# Side-chain recognition between a minibinder and a bacterial methylated-DNA--protein-cysteine methyltransferase

The target is a bacterial methylated-DNA--protein-cysteine methyltransferase.

Target sequence: MMKAYIQEISHEILNATVVGNDNVVYAVVIGDRKMPEWIYKKLKVVNGENKAAKQIMEYLEGLRKSFSVKPVYLIGTPFQIKVWEETLRIPYGSVISYKALAEKLGIPKGARAIGAALGKNPIPIIVPCHRVLRSDGKIGGFSAGIEVKKRLLSLEAESKD

Starting binder sequence: QTSAERLRNFQNVVRRMARKGPSPKQVEYVVDFFIDAVKEASPEELEEYDKALKKFAKAVRKEAKKTGKEESAEKQLKRAERALKKAKKEAQ

The two are predicted to dock like this:
């Protein structure tokens, strides 16, 4: 069973619990949401600092715009993982639509399926599902709530120059 | 992130703090970042960090005076100044 460190972070924009080890991140759980059971089933979790948590704090402070830690998906269907990997490529300060993401994945009518997969993203912030919006420019949903999504988008817009 | 990107991000954060004064917790995070960043900086980047640190210190002192936190602020600023001085010596 792989060992991982669990670290809570607190910030004006959001609070989160980050699960990672070395250059790997397994999970980010935003706010006071329950930790998913798969974390404890698949990982030997120990309280302690981790690099992903440090990088997320730097990002929230505007000091970091790209992450060097790598997502490792311990859960997810092949389709979900494809969605999360393509989402990972969306640059800081950029947004795309659910429709555009569906087109990139070769499923041009799959915007709803894309949205469902993004709602299951185990590593928000680092896998930047907050950068995916509706094609009409409306914000859409976010697993941690629309207000957190707005704050992350505002952070990225303000830190652009 | 490249060393150039780290410098640019630091400069941008300092510019924002000149407008809205930083909390003591924010000061601590930014100083921790600065200490790590100057270790990787080129001599040219160190001169830019020096300029930005002066602006950072001004913003930190201004806010600390308003909130009565001068001693805590000076402790953090000394950490940053020592790290910069050390990095400059090592770059010679």
């Amino acid at each position: 069973m792989m060992k991982a460190y669990i670290q809570e972070i607190s910030h004006e924009i959001l609070n989160a619990t980050v699960v990672g080890n070395d250059n790997v991140v397994y999970a980010v759980v935003i706010g006071d949401r329950k930790m998913p059971e798969w974390i404890y089933k698949k990982l030997k979790v120990v309280n302690g600092e981790n690099k992903a948590a440090k990088q997320i704090m730097e990002y929230l402070e505007g000091l970091r715009k790209s992450f060097s830690v790598k997502p490792v998906y311990l859960i997810g269907t092949p389709f979900q993982i494809k969605v999360w990997e393509e989402t990972l490529r969306i640059p800081y300060g950029s947004v795309i639509s659910y429709k555009a993401l569906a087109e990139k994945l070769g499923i041009p009518k799959g915007a709803r399926a894309i949205g469902a997969a993004l709602g299951k993203n185990p590593i928000p912030i680092i896998v930047p599902c907050h950068r995916v919006l509706r094609s009409d420019g409306k914000i859409g949903g976010f697993s941690a709530g629309i207000e957190v999504k707005k704050r992350l988008l505002s952070l990225e817009a303000e830190s652009k120059d | 992130q490249t060393s150039a990107e780290r410098l640019r991000n630091f400069q941008n954060v300092v510019r924002r703090m000149a407008r809205k004064g930083p909390s003591p917790k924010q000061v601590e995070y930014v100083v921790d970042f600065f200490i790590d960043a100057v270790k990787e900086a080129s001599p040219e980047e160190l001169e830019e960090y020096d300029k930005a640190l002066k602006k950072f210190a001004k913003a930190v002192r201004k806010e600390a005076k308003k909130t009565g936190k001068e001693e805590s602020a000076e402790k953090q600023l000394k950490r940053a100044e020592r790290a910069l001085k050390k990095a400059k010596k090592e770059a010679q």

All structures and effects on binding described here come from prediction, not measurement.

## Helix 1 and its surroundings

The first candidate, F10S/R16K/Q26M, is predicted to diminish binding greatly. In the starting design, which remains the baseline, binder Phe10 grazes target Leu63, while binder Arg16 and Gln26 lie lightly against target Glu61. No reliable pose emerges for the variant, so these faint contacts offer little explanation.

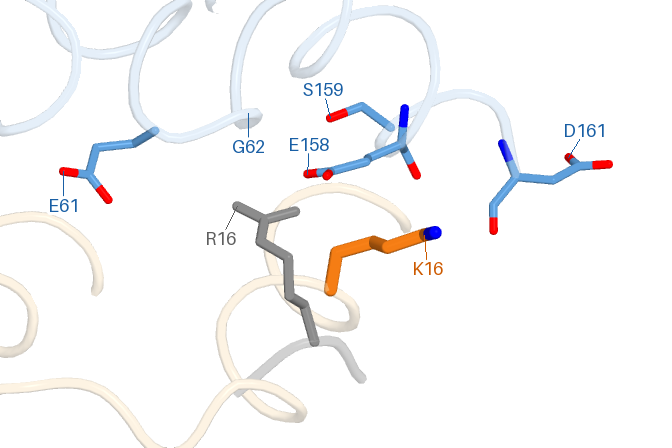
R16K is overlaid on the earlier pose near target Glu61, Gly62 and Glu158, with the old side chain gray, the new one orange and target residues blue. The close-ups each come from a single predicted structure, whose polar contacts are dashed; the text follows the consensus of the predictions, so the two can differ.

N12E/E40D is predicted to boost binding and becomes the baseline. Binder Asn12 only brushes target Lys65, Ser159 and Asp161, whereas Glu12 forms a salt bridge with Lys65. Position 40, in helix 2, makes no lasting target contact in either form. The new charge pair is the likelier cause, although neither change is tested alone.

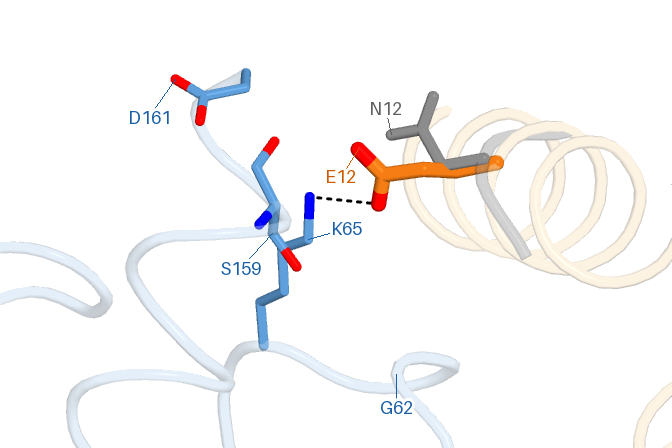
N12E is shown with target Lys65, Ser159 and Asp161.

With Q1D/E12Y/V13W, predicted binding is sharply reduced. The binder's N-terminal Gln1 hydrogen-bonds to the backbone of target Leu63 and Lys65 and rests on Arg64; Asp1 bonds instead to Lys65 and Ser66. Binder Tyr12 gives up the salt bridge. Binder Trp13 reaches target Glu61 and keeps Leu63, but lacks valine's contact with Gly62. The new hydrogen bonds apparently cannot offset these losses, and the baseline stands.

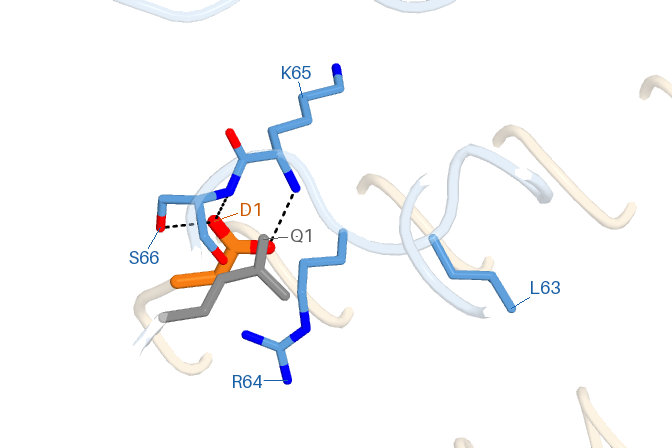
Q1D appears beside target Leu63, Arg64, Lys65 and Ser66.

## Helix 4 and the N-terminal region

E71A is predicted to be neutral and is not retained. At this position in binder helix 4, neither glutamate nor alanine engages the target consistently.

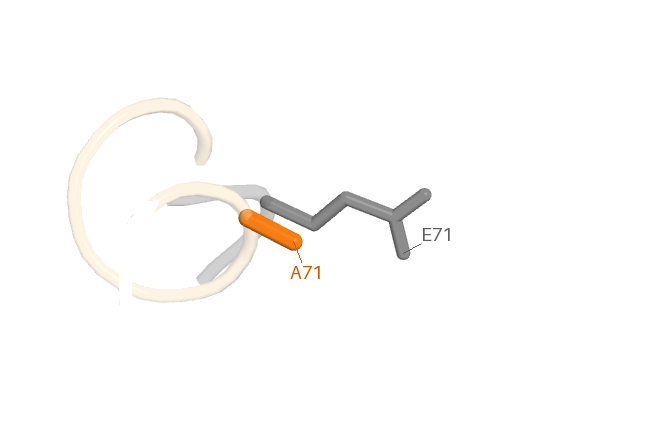
E71A is shown with no target residue close enough to draw.

Q1S/F10K/E12P is predicted to be strongly deleterious and is discarded. No dependable pose is found, but the chemistry suggests several liabilities. Serine has less reach than binder Gln1, lysine puts a charge near hydrophobic target Leu63, and proline both removes the partner of target Lys65 and may distort helix 1.

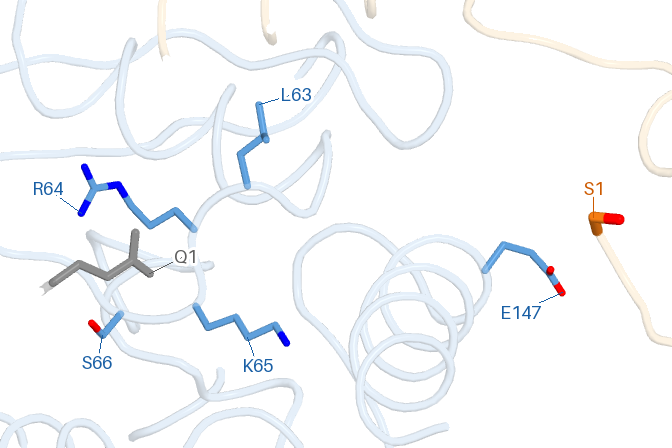
Q1S is overlaid on the earlier pose near target Leu63, Arg64 and Lys65.

## The surface around target Glu61 and Leu63

Y29R improves predicted binding and joins the baseline. In helix 2, binder Tyr29 lies against target Met57 and Glu61. Arginine keeps the Met57 contact while forming salt bridges with Glu61 and the target's own Glu12, and binder Gln26 gains a hydrogen bond to Glu61. Arginine probably suits this site because it combines a stem that can pack with a positive tip that complements the acids.

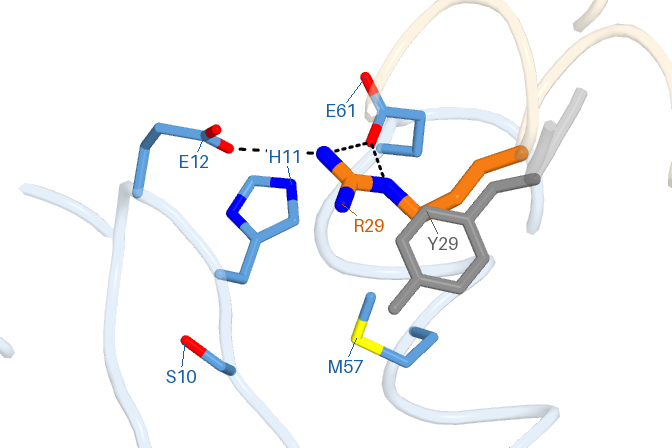
Y29R is shown with target Glu12, Met57 and Glu61.

For V13G, predicted binding is reduced, so valine stays. Binder Val13 covers target Gly62 and Leu63, and glycine has no side chain to do so. Binder Arg16 picks up a hydrogen bond to the Gly62 backbone, but binder Asn9 loses one to target Lys65. Lost packing and glycine's weak helix preference could both contribute.

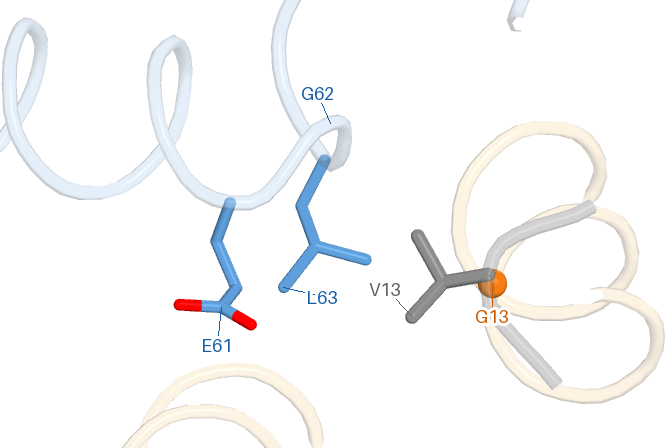
V13G appears beside target Glu61, Gly62 and Leu63.

E12Q/R16Y/Q26Y is predicted to diminish binding severely and is dropped. In the baseline, binder Glu12 pairs with target Lys65, binder Arg16 leans on target Glu158 and hydrogen-bonds to its backbone, and binder Gln26 bonds to target Glu61. The variant has no convincing pose; removing charges and introducing bulky rings may disturb this polar network.

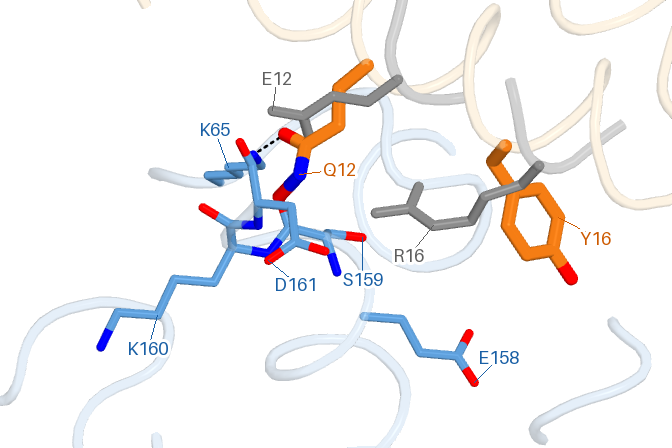
E12Q and R16Y are shown with target Lys65, Glu158 and Ser159.

The single change F33A is predicted to be highly deleterious, and phenylalanine is kept. The ring of binder Phe33 lies across target Glu58 and Leu63, whereas alanine scarcely reaches Leu63. This implies that burying a broad nonpolar surface here is central to recognition.

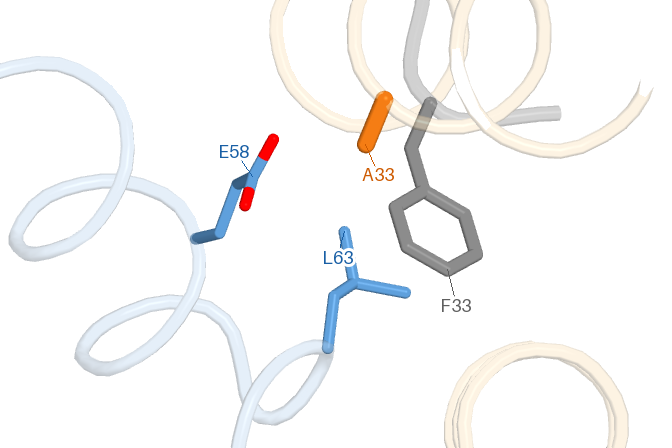
F33A is shown with target Glu58 and Leu63.

Predicted binding is much reduced by Q26M/V30A/F33Y, which is set aside. Binder Met26 contacts target Glu61 without glutamine's hydrogen bond, and binder Ala30 keeps only a faint touch on target Leu63. Binder Tyr33 preserves the ring packing and adds a hydrogen bond to the Leu63 backbone, yet binder Gln1 loses its hold on target Arg64 and Lys65. No single change can be blamed.

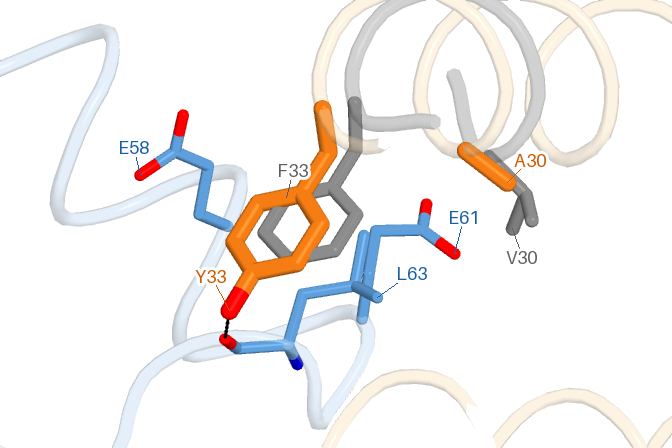
F33Y and V30A appear with target Glu58, Glu61 and Leu63.

R16A/R29A/V30A is predicted to diminish binding steeply and is not adopted. No trustworthy pose is obtained. Alanine cannot reproduce the bond from binder Arg16 to target Glu158 or the salt bridges of binder Arg29, which plausibly matter more than the slight contacts of binder Val30.

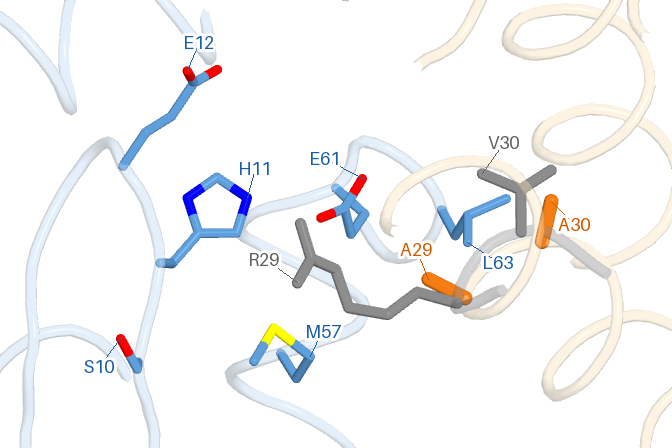
R29A and V30A are shown with target Glu12, Met57, Glu61 and Leu63.

E12D/R29S also leaves predicted binding far below the baseline. Binder Asp12 keeps its charge but no longer holds target Lys65, perhaps because it is too short, and binder Asn9 loses Lys65 too. Binder Ser29 merely skims target Met57, Glu61 and Leu63. Binder Lys20 now pairs with target Glu12, apparently without making up for the arginine, and the changes are discarded.

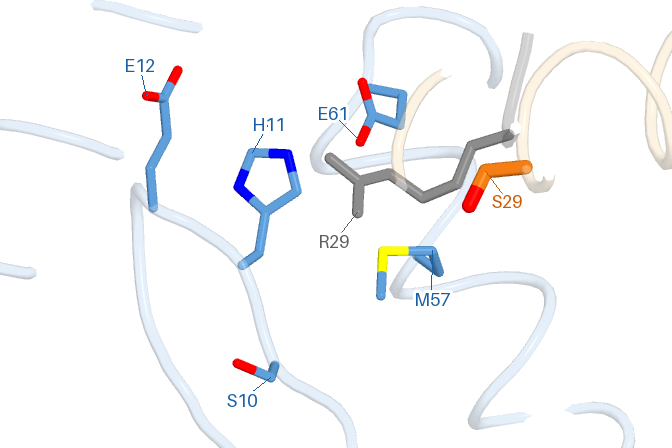
R29S appears beside target Glu12, Met57 and Glu61.

## The binder's framework

T2S/Y49W/S72T is predicted to be beneficial and becomes the baseline. These positions lie in the binder's N-terminal loop, helix 3 and helix 4, and none has a persistent target contact before or after. An indirect effect on the fold is possible, but their contacts do not explain the gain.

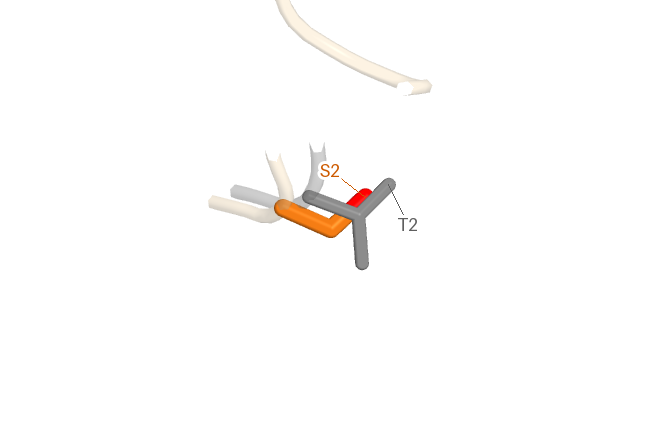
T2S is shown with no target residue close enough to draw.

## Polar contacts along helices 1 and 2

Q26H is predicted to diminish binding, so glutamine remains. Like binder Gln26, histidine rests against target Glu61 and hydrogen-bonds to it. However, neighboring binder Arg29 loses its salt bridge to target Glu12, suggesting that the rigid ring interferes with the arginine's placement.

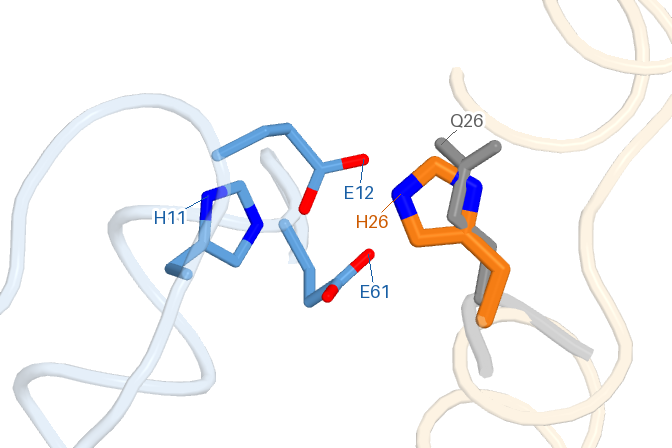
Q26H is shown with target His11, Glu12 and Glu61.

N9M/E12S/D36E is predicted to be strongly deleterious and is not kept. Binder Met9 still lies on target Leu63 and Lys65 but cannot make asparagine's hydrogen bonds to them. Binder Ser12 loses the Lys65 salt bridge. Binder Asp36 pairs with target Lys54, despite the like charge of target Glu58 nearby, whereas the longer Glu36 hardly meets that lysine.

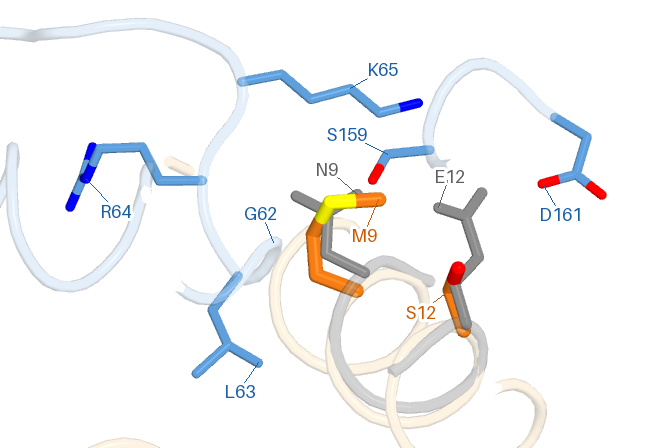
N9M and E12S appear with target Leu63, Lys65 and Asp161.

With N9E/F10I/V30H, predicted binding is greatly reduced, and the baseline holds. The pose is too uncertain to interpret. All the affected binder positions border target Leu63, which Phe10 contacts firmly in this baseline. Glutamate lacks the donor group of Asn9, while isoleucine and histidine may fit the leucine poorly.

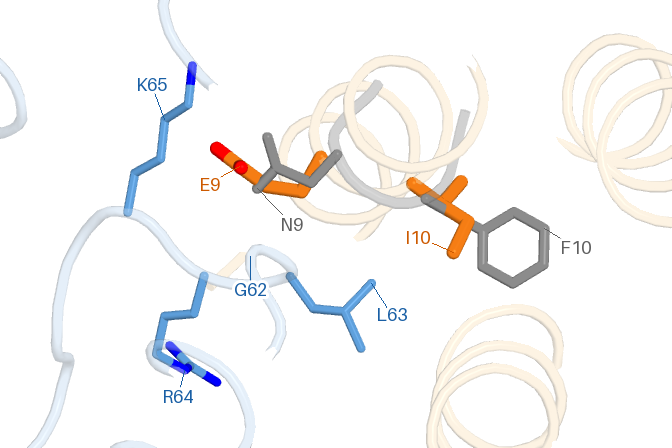
N9E and F10I are shown with target Gly62, Leu63 and Lys65.

Q1V/F10Y/E12L is predicted to diminish binding and is not carried forward. Binder Val1 loses glutamine's hydrogen bonds to the target backbone, and binder Tyr10 only grazes target Leu63. Binder Leu12 settles on target Ser159 instead of pairing with Lys65, and binder Asn9 loses its hydrogen bond to that lysine. The added nonpolar contact seems a poor exchange.

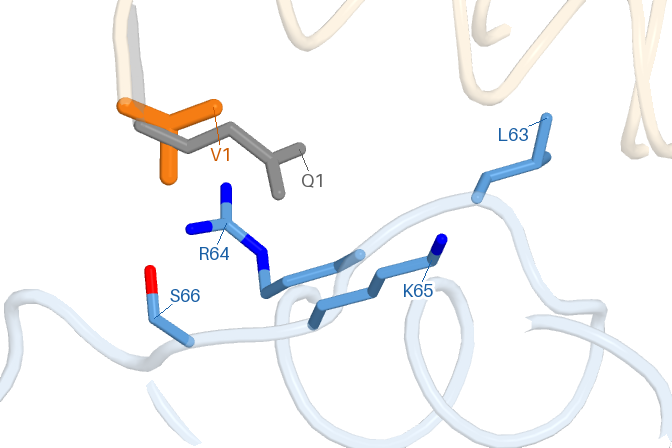
Q1V appears beside target Leu63, Arg64, Lys65 and Ser66.

## The complete interface

The best design carries T2S/N12E/Y29R/E40D/Y49W/S72T. Its interface is modelled with confidence, and its predicted binding is far better than that of the starting design.

Final binder sequence: QSSAERLRNFQEVVRRMARKGPSPKQVERVVDFFIDAVKDASPEELEEWDKALKKFAKAVRKEAKKTGKEETAEKQLKRAERALKKAKKEAQ

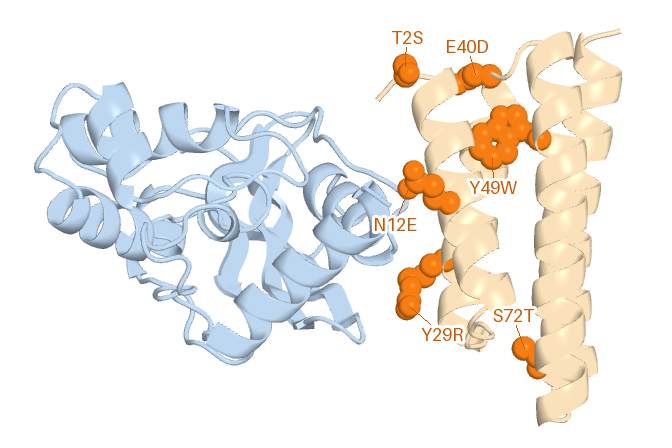
The final complex shows the target in pale blue and the binder in pale orange, with side chains that differ from the start as orange spheres.

The predictions favor a nonpolar center surrounded by well-placed polar groups. Binder Phe33, Val13 and Phe10 cover target Leu63, and single changes support a large ring at position 33 and a packing side chain at 13. Binder Arg29 complements target Glu12 and Glu61 while resting on Met57, with a flexible Gln26 beside it.

With less direct evidence, the predictions also favor binder Glu12 opposite target Lys65, binder Asp36 opposite target Lys54, and binder Arg16 in a salt bridge with target Glu158. Amide side chains at binder positions 1 and 9 hydrogen-bond to the target's Leu63–Lys65 loop.

They disfavor stripping the side chains at positions 13 and 33 or putting histidine at 26. Every combination that replaces binder Glu12 or Arg29 also fares worse, and even substitutions that preserve charge can lose a salt bridge when their length differs.